The target was the ATP synthase epsilon chain from Mycoplasmatota.

Target sequence: MANNKTHLTITTPTKVFYEGMVNIVTLKTPNGYIGLQANKSPFFSNIEIGNLYINSEKDKDFQRCAIGGGLVYADSQRVNIITDDIVYFKDIDLSRANRDKEWALEQMQIHQNSNSKFSLEIKLKKALSKIEAYNEINKK

Starting nanobody (VHH), numbered sequentially along the chain: EVQLVESGGGLVQAGGSLRLFCAASGFTVSDYDIAWLRQAPGKRREWVALINSDGRTFYADSVKDRFTISRDNAKNTVSLQMNSLKPEDTAIYFCARLEALLPDLWGQGTQVTVSS

Computed backbone of the complex, before any changes:
């Protein structure tokens, strides 16, 4: 029987965030969410700010992550992800995410007509993504 | 001394072509994955193309079929042939070396401007 697992590596500037054999990795691309499994055609894409899932809810090793961008490139046997902004949902620091949100909003008011406004919008989007992820696992 | 130097940028009309070069010194390009990235004014840096150490190539959808990444081991360079250029391709283009899947070396970049 064919092995349906692929080798996933998620690397940050400071460490290897995840390495292991997985059934699927799901992430957001400019064209929407996509699942990457073993035996798929070669794939290369920038990653959009959003959620990243390792495996599925029914799997033993299911993980939810918030990812702030990066690169994915994959072949039939491996999925490589490079990112400078990823955290497991369970590890999200809500206070930090709220401070990042408020800081970005304040700075955007100060720099309304500058090129730095786009980078502030990205920082805001990253913070909002983490707040939403935190609330998802802590909803009542 | 380990470095990457980009060249070949310039001004070109839409529909035109340019070839960018990434010259490496202090290391052998074929031992690493080498990528091209670009950054337009006020936008995030984005990944454009990658050639891995095995010579396999990868392209972002926005440039697929228009751009070609290649490696010249004799000259220790990586190049990016850019055809059918569009105004949205206007950016500073950077090459980067990846070590253990991490960008650990960057060039200073070369400007590409595509006018309509």
């Amino acid at each position: 029987m064919a092995n349906n697992k692929t080798h996933l590596t998620i690397t940050t500037p400071t460490k290897v965030f995840y390495e292991g054999m997985v059934n699927i990795v799901t992430l957001k691309t400019p064209n929407g969410y996509i699942g990457l499994q073993a035996n798929k055609s070669p794939f290369f894409s920038n990653i959009e700010i959003g959620n990243l899932y390792i495996n599925s809810e029914k799997d033993k090793d299911f993980q939810r992550c918030a990812i702030g961008g990066g690169l994915v490139y994959a072949d039939s046997q491996r999925v490589n992800i490079i990112t400078d902004d990823i955290v497991y949902f369970k590890d999200i620091d809500l206070s930090r995410a709220n401070r990042d949100k408020e800081w970005a909003l304040e700075q955007m008011q100060i720099h309304q007509n500058s090129n730095s406004k786009f980078s502030l919008e990205i920082k805001l989007k990253k913070a909002l993504s983490k707040i939403e992820a935190y609330n998802e696992i802590n909803k009542k | 001394e380990v470095q990457l130097v980009e060249s070949g940028g310039g001004l070109v009309q839409a529909g035109g072509s340019l070839r960018l070069f990434c010259a490496a010194s202090g290391f052998t390009v074929s031992d690493y994955d080498i990528a091209w990235l670009r950054q337009a004014p006020g936008k995030r840096r984005e990944w454009v193309a990658l050639i891995n150490s095995d010579g396999r190539t990868f392209y972002a959808d926005s440039v697929k079929d228009r751009f070609t990444i290649s490696r010249d081991n004799a000259k220790n360079t990586v190049s990016l042939q850019m055809n059918s250029l569009k105004p949205e391709d206007t950016a500073i283009y950077f090459c980067a070396r990846l070590e253990a899947l991490l960008p650990d070396l960057w060039g200073q970049g070369t400007q590409v401007t595509v006018s309509s």

All structures were computed, and every binding outcome was inferred from them rather than measured.

Mutant L101M/L102I, made in the starting design, was predicted to be strongly affinity-lowering. In the template, these CDR3 residues lay along the target's strands, Leu101 against Thr9 and Asn80, and Leu102 against Thr11, Thr12 and the loop residue Pro13. Both replacements were hydrophobic but differently shaped, methionine being unbranched and isoleucine branching close to the backbone. The mutant could not be placed reliably on the target, and the two mutations were not separated.

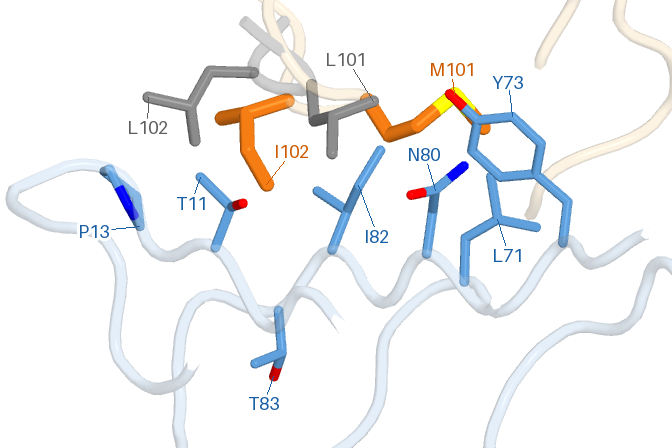
L101M/L102I overlaid on the template's pose near target Thr11, Pro13, Asn80 and Ile82, with old side chains in gray, new ones in orange and target residues in blue. Each close-up shows one of several predicted models, with close polar atoms joined by dashes; the text follows the consensus of the predictions, so the two can differ.

Predicted affinity following R56N was much lower. Arg56, in CDR2, had formed a salt bridge with target Asp75, which the shorter, neutral asparagine could not reproduce. However, the mutant gave no dependable binding geometry, so the result did not establish that the missing charge was responsible.

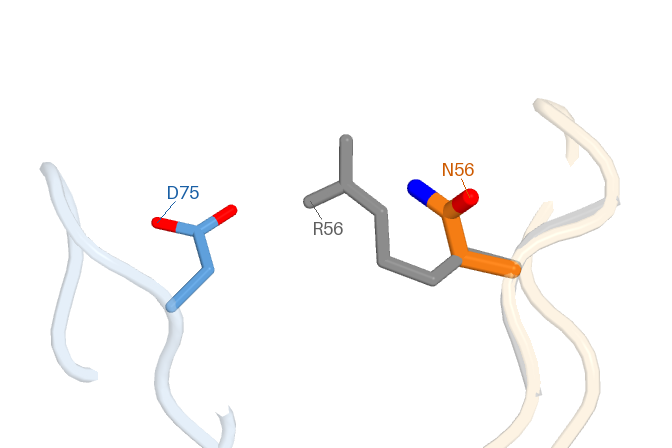
R56N overlaid on the template's pose beside target Asp75.

With L50V/F58W, modelled binding came out stronger than for the template. Both CDR2 positions rested on the aromatic strand residues Phe44 and Tyr73 of the target, before and after mutation. The smaller Val50 kept these contacts, while Trp58 added a hydrogen bond to the backbone of target Ala74. Tryptophan carries a ring NH that phenylalanine lacks, offering a plausible source of the gain, although this pair alone could not apportion the credit. The double mutant became the template.

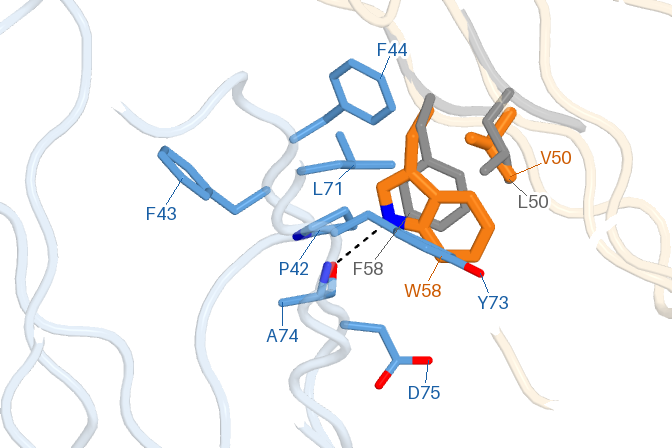
F58W and L50V with target Phe44, Tyr73 and Ala74.

W58I, when placed in the new template, shifted predicted binding very unfavorably, and no trustworthy complex was obtained. Isoleucine is hydrophobic, but it has neither the flat ring that Trp58 had laid against target Phe44 and Tyr73 nor a side-chain donor for Ala74. Hydrophobicity alone therefore seemed insufficient here.

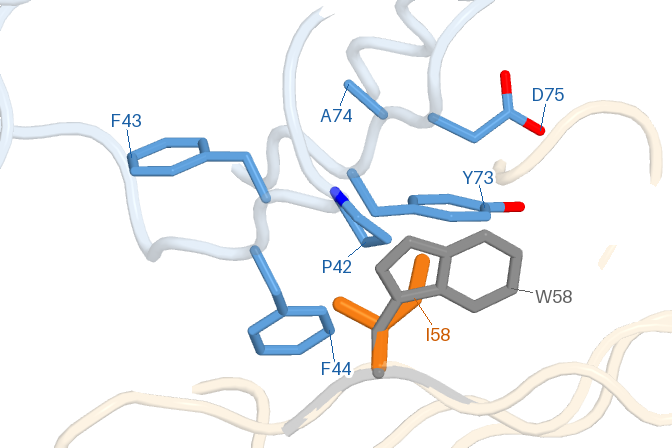
W58I overlaid on the template's pose near target Phe44, Tyr73 and Ala74.

When introduced into the template, V50D/Y59M severely impaired computed binding. Val50 had sat against target Phe44 and Tyr73, whereas Tyr59, also in CDR2, had only grazed Phe44. Burying a carboxylate against aromatic rings is usually costly, which made Asp50 the likelier cause. This remained an inference, since the mutations came together and the mutant's position on the target was uncertain.

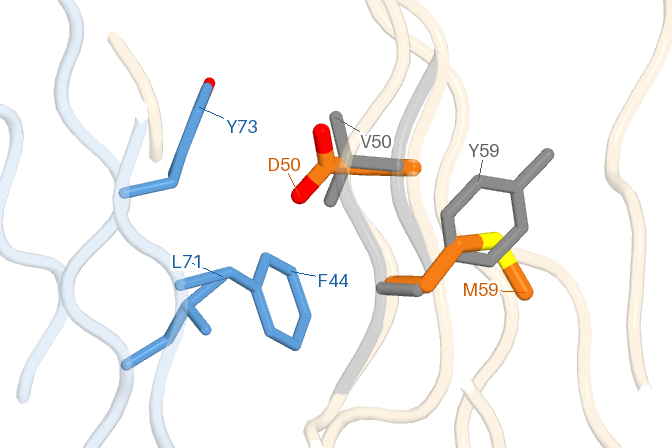
V50D/Y59M overlaid on the template's pose near target Phe44, Leu71 and Tyr73.

Mutant D33F was classed by the prediction as strongly affinity-lowering. Asp33, in CDR1, had made a hydrogen bond with target Tyr73, and the mutant yielded no well-defined complex. Phenylalanine could not replace that bond, and its bulk may have crowded a tyrosine already contacted by the binder's Val50 and Trp58.

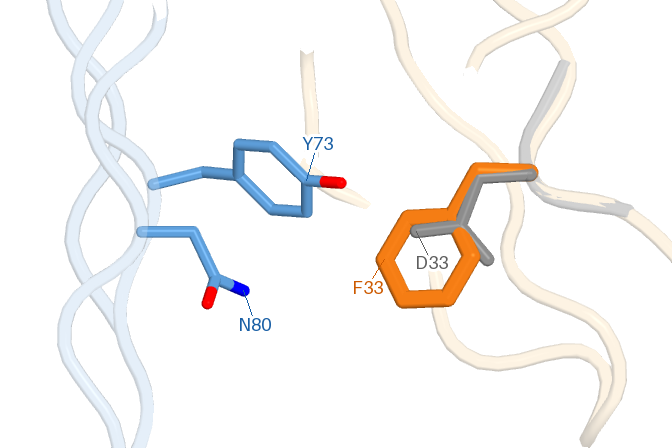
D33F overlaid on the template's pose near target Tyr73 and Asn80.

Computed affinity following L102W turned out higher. Like leucine, Trp102 covered target Thr11, Thr12 and Pro13, but its larger ring also reached Ile82, Thr83 and Asp84. The neighboring binder residue, Leu101, lost contact with Thr11 and Ile82, a cost that the wider coverage apparently outweighed. Trp102 was carried forward alongside Val50 and Trp58.

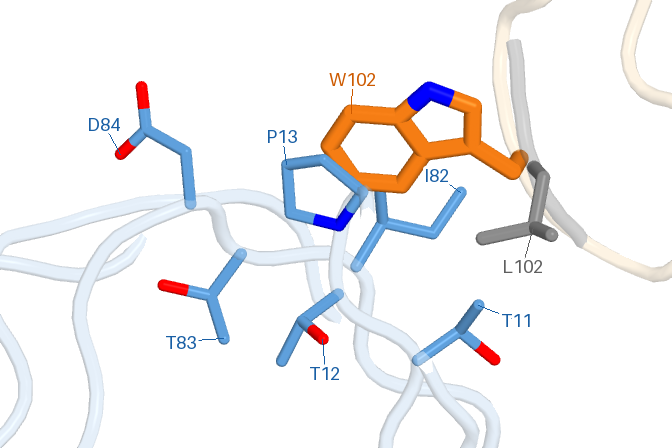
L102W with target Thr11, Thr12, Pro13, Ile82, Thr83 and Asp84.

With W58F, predicted binding came out weaker than for the template. The restored phenylalanine still met target Phe44 and Tyr73, but the hydrogen bond to the Ala74 backbone disappeared. Because Val50 stayed in place, this reversion isolated a benefit of Trp58, probably arising from that bond and perhaps also from the larger ring.

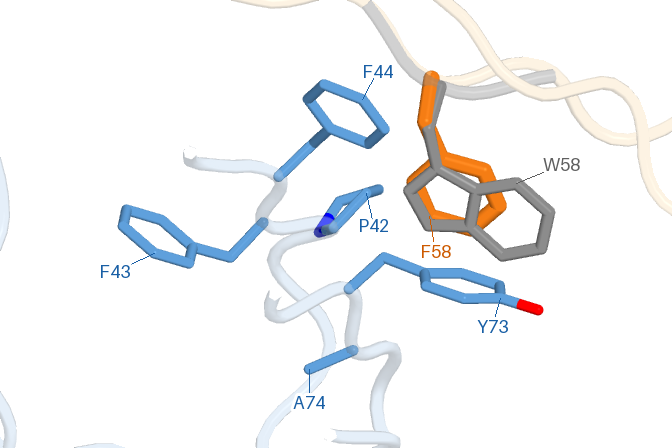
W58F with target Phe44, Tyr73 and Ala74.

Y59F/P103R, when placed in the template, moved modelled binding sharply for the worse, and the complex could not be resolved with confidence. The binder's Tyr59 and Pro103 had made only glancing contact with target Phe44 and Ile82, respectively, so direct contacts did not explain the result. Replacing proline may have loosened CDR3 while bringing a charge near hydrophobic Ile82, but an effect of removing the tyrosine hydroxyl was not excluded.

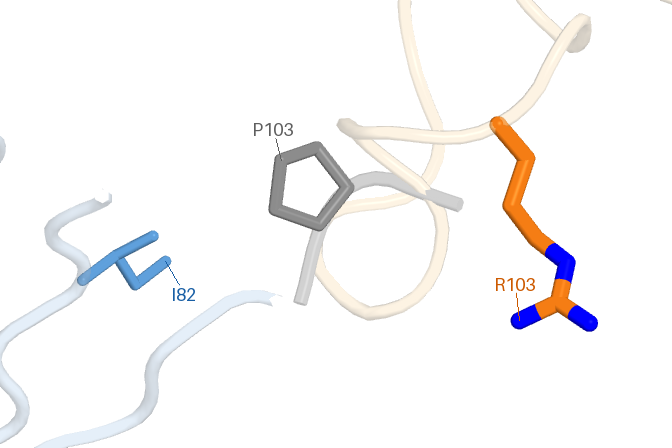
P103R overlaid on the template's pose beside target Ile82.

When introduced into the template, L101A greatly impaired predicted binding. Leu101 had rested against target Thr9 and Asn80, whereas alanine reached neither and merely brushed Thr11 and Ile82. The binder's Trp102 also lost its contact with Thr11. The leucine side chain thus appeared both to fill space against the strands and to help seat its neighbor.

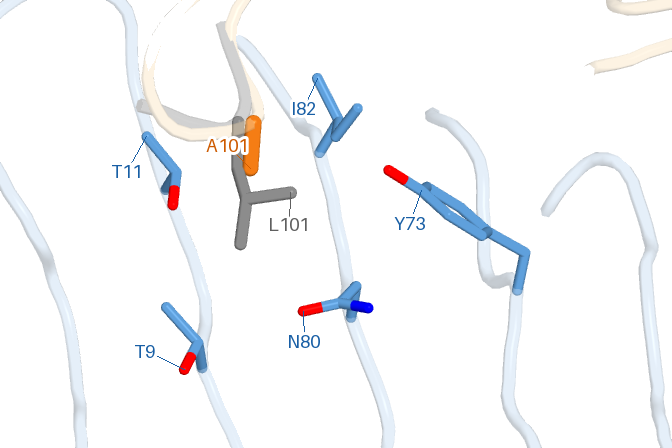
L101A with target Thr9, Thr11, Asn80 and Ile82.

Mutant W58Y was computed to be strongly affinity-lowering. Tyr58 retained the aromatic contacts with target Phe44 and Tyr73, but its hydroxyl did not take over the hydrogen bond to Ala74. In CDR3, Leu98 also came away from target Ile82. The hydroxyl may have been poorly placed and nudged the binder, although the contacts did not fully explain why tyrosine fared worse than phenylalanine.

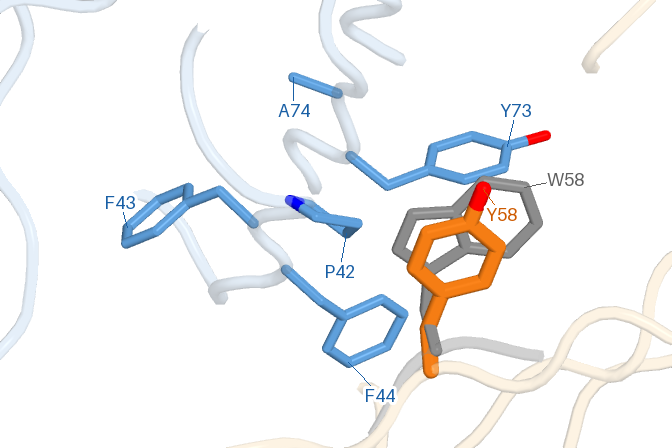
W58Y with target Phe44, Tyr73 and Ala74.

Modelled affinity following V50W/W102F was far lower, and no reliable binding mode emerged. The first mutation put a bulky ring where valine had fitted against target Phe44 and Tyr73, close to the binder's Trp58. The second shrank the ring that had spanned the target from Thr11 and Pro13 to Asp84. Crowding at position 50, reduced coverage at position 102, or both could have been responsible.

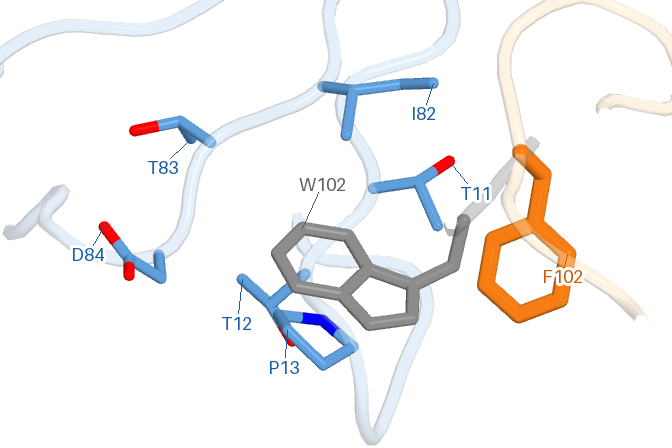
W102F overlaid on the template's pose near target Thr11, Pro13, Ile82 and Asp84.

With R56K, predicted binding came out about equal to that of the template. Lysine, also long and positively charged, preserved the salt bridge with target Asp75, suggesting that arginine's guanidinium group was not specifically required. The template kept Arg56.

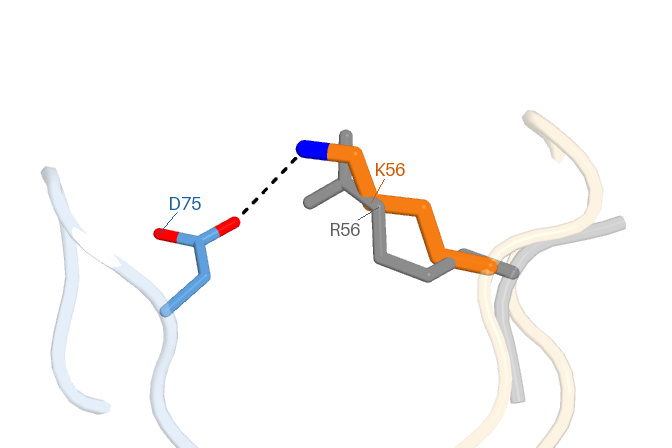
R56K beside target Asp75.

L101M, when placed in the template, shifted computed binding unfavorably. Met101 kept the contact with target Asn80, but exchanged Thr9 for Thr11 and Tyr73. These new contacts did not compensate, possibly because flexible methionine fitted the surface less snugly than branched leucine. The loss was smaller than with alanine, consistent with a need for both bulk and shape at this position.

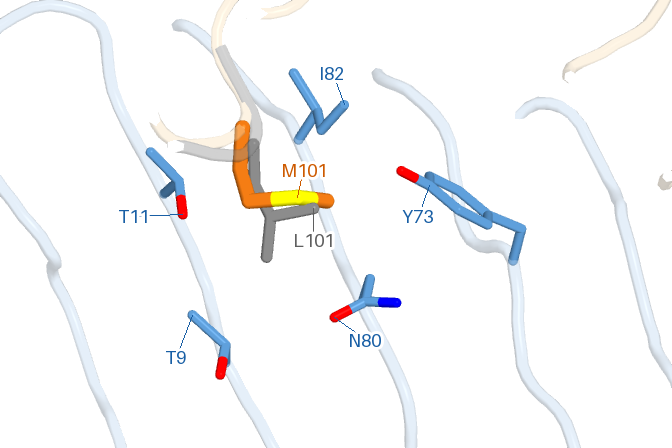
L101M with target Thr9, Thr11, Tyr73 and Asn80.

When introduced into the template, W102Q improved predicted binding. Gln102 gave up the ring's contacts with target Ile82 and Asp84 but stayed against Thr11, Thr12 and Pro13. It formed hydrogen bonds to the backbones of Thr11 and Thr83 and to the Thr11 side chain. The binder's Leu101 also gained contact with Thr11 and Tyr73, along with a hydrogen bond from its backbone to Thr11. An amide that both donates and accepts evidently suited these polar strand groups, and its slimmer shape may have let Leu101 settle closer. Gln102 replaced Trp102 in the template.

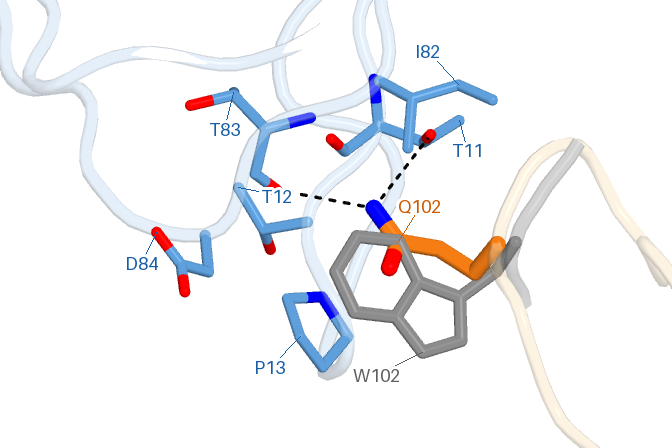
W102Q with target Thr11, Thr12, Pro13 and Thr83.

Mutant R56Y was predicted to be roughly affinity-preserving. Tyr56 lost the salt bridge with target Asp75 and made no persistent contact of its own. The salt bridge therefore appeared dispensable in this template, and its loss was an unlikely sole explanation for the earlier R56N result, which the contacts left unexplained. Arg56 was retained.

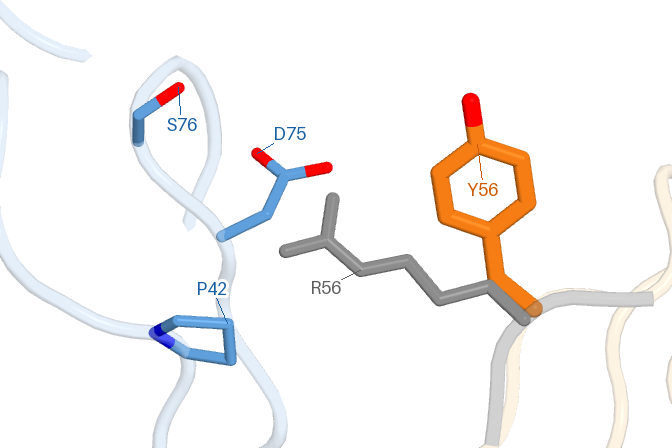
R56Y near target Pro42, Asp75 and Ser76.

Predicted affinity following W58G/Q102S fell steeply, and the mutant had no dependable placement. Glycine removed the ring that had met target Phe44, Tyr73 and Ala74, while serine was probably too short to bridge Thr11 and Thr83 as glutamine had. Both contact regions were altered at once, so their separate contributions were unknown.

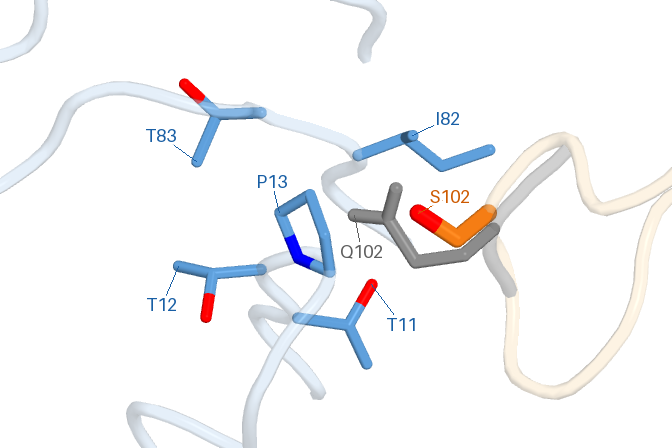
Q102S overlaid on the template's pose near target Thr11, Pro13 and Thr83.

The best design overall carried L50V/F58W/L102Q relative to the start. It was predicted to bind far better than the starting nanobody, and its interface was modelled with confidence.

Final sequence: EVQLVESGGGLVQAGGSLRLFCAASGFTVSDYDIAWLRQAPGKRREWVAVINSDGRTWYADSVKDRFTISRDNAKNTVSLQMNSLKPEDTAIYFCARLEALQPDLWGQGTQVTVSS

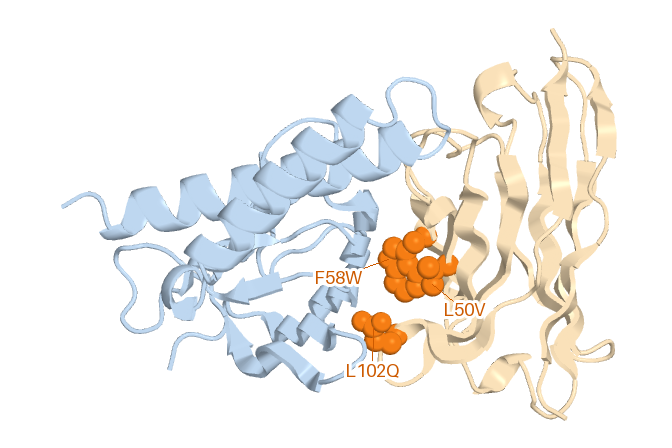
The final complex, with the target in pale blue, the binder in pale orange and the side chains that differ from the start as orange spheres.

Overall, the predictions favored a binder that covered the aromatic patch on the target's strands and satisfied the polar groups nearby. At target Phe44 and Tyr73, they favored tryptophan at binder position 58, combining ring contact with a hydrogen bond to the Ala74 backbone, and Asp33 as a polar partner for Tyr73. Position 50 accommodated valine or leucine, with no separate evidence that either was superior. In CDR3, they favored leucine at 101, against target Thr9, Thr11, Tyr73 and Asn80, and glutamine at 102, linking Thr11 and Thr83. Tryptophan at 102 ranked between glutamine and leucine. Position 56 accepted arginine, lysine or tyrosine and did not seem to require a charge.

Other contacts persisted without being tested. The binder's framework Trp47 lay against target Phe44, Asn46, Leu71 and Ile82, with Ala60 at Phe44 and CDR3 Leu98 at Ile82. Framework Arg44 bonded to the backbone of target Gly68 and met the helical residues Phe118 and Ile122, despite the nearby like charge of Lys126.

The predictions disfavored phenylalanine, tyrosine or isoleucine at binder position 58, alanine or methionine at 101, phenylalanine at 33 and asparagine at 56. Aspartate or tryptophan at 50, glycine at 58, methionine or phenylalanine at 59, isoleucine, phenylalanine or serine at 102, and arginine at 103 appeared only in unfavorable double mutants, and so warranted caution without being individually ruled out.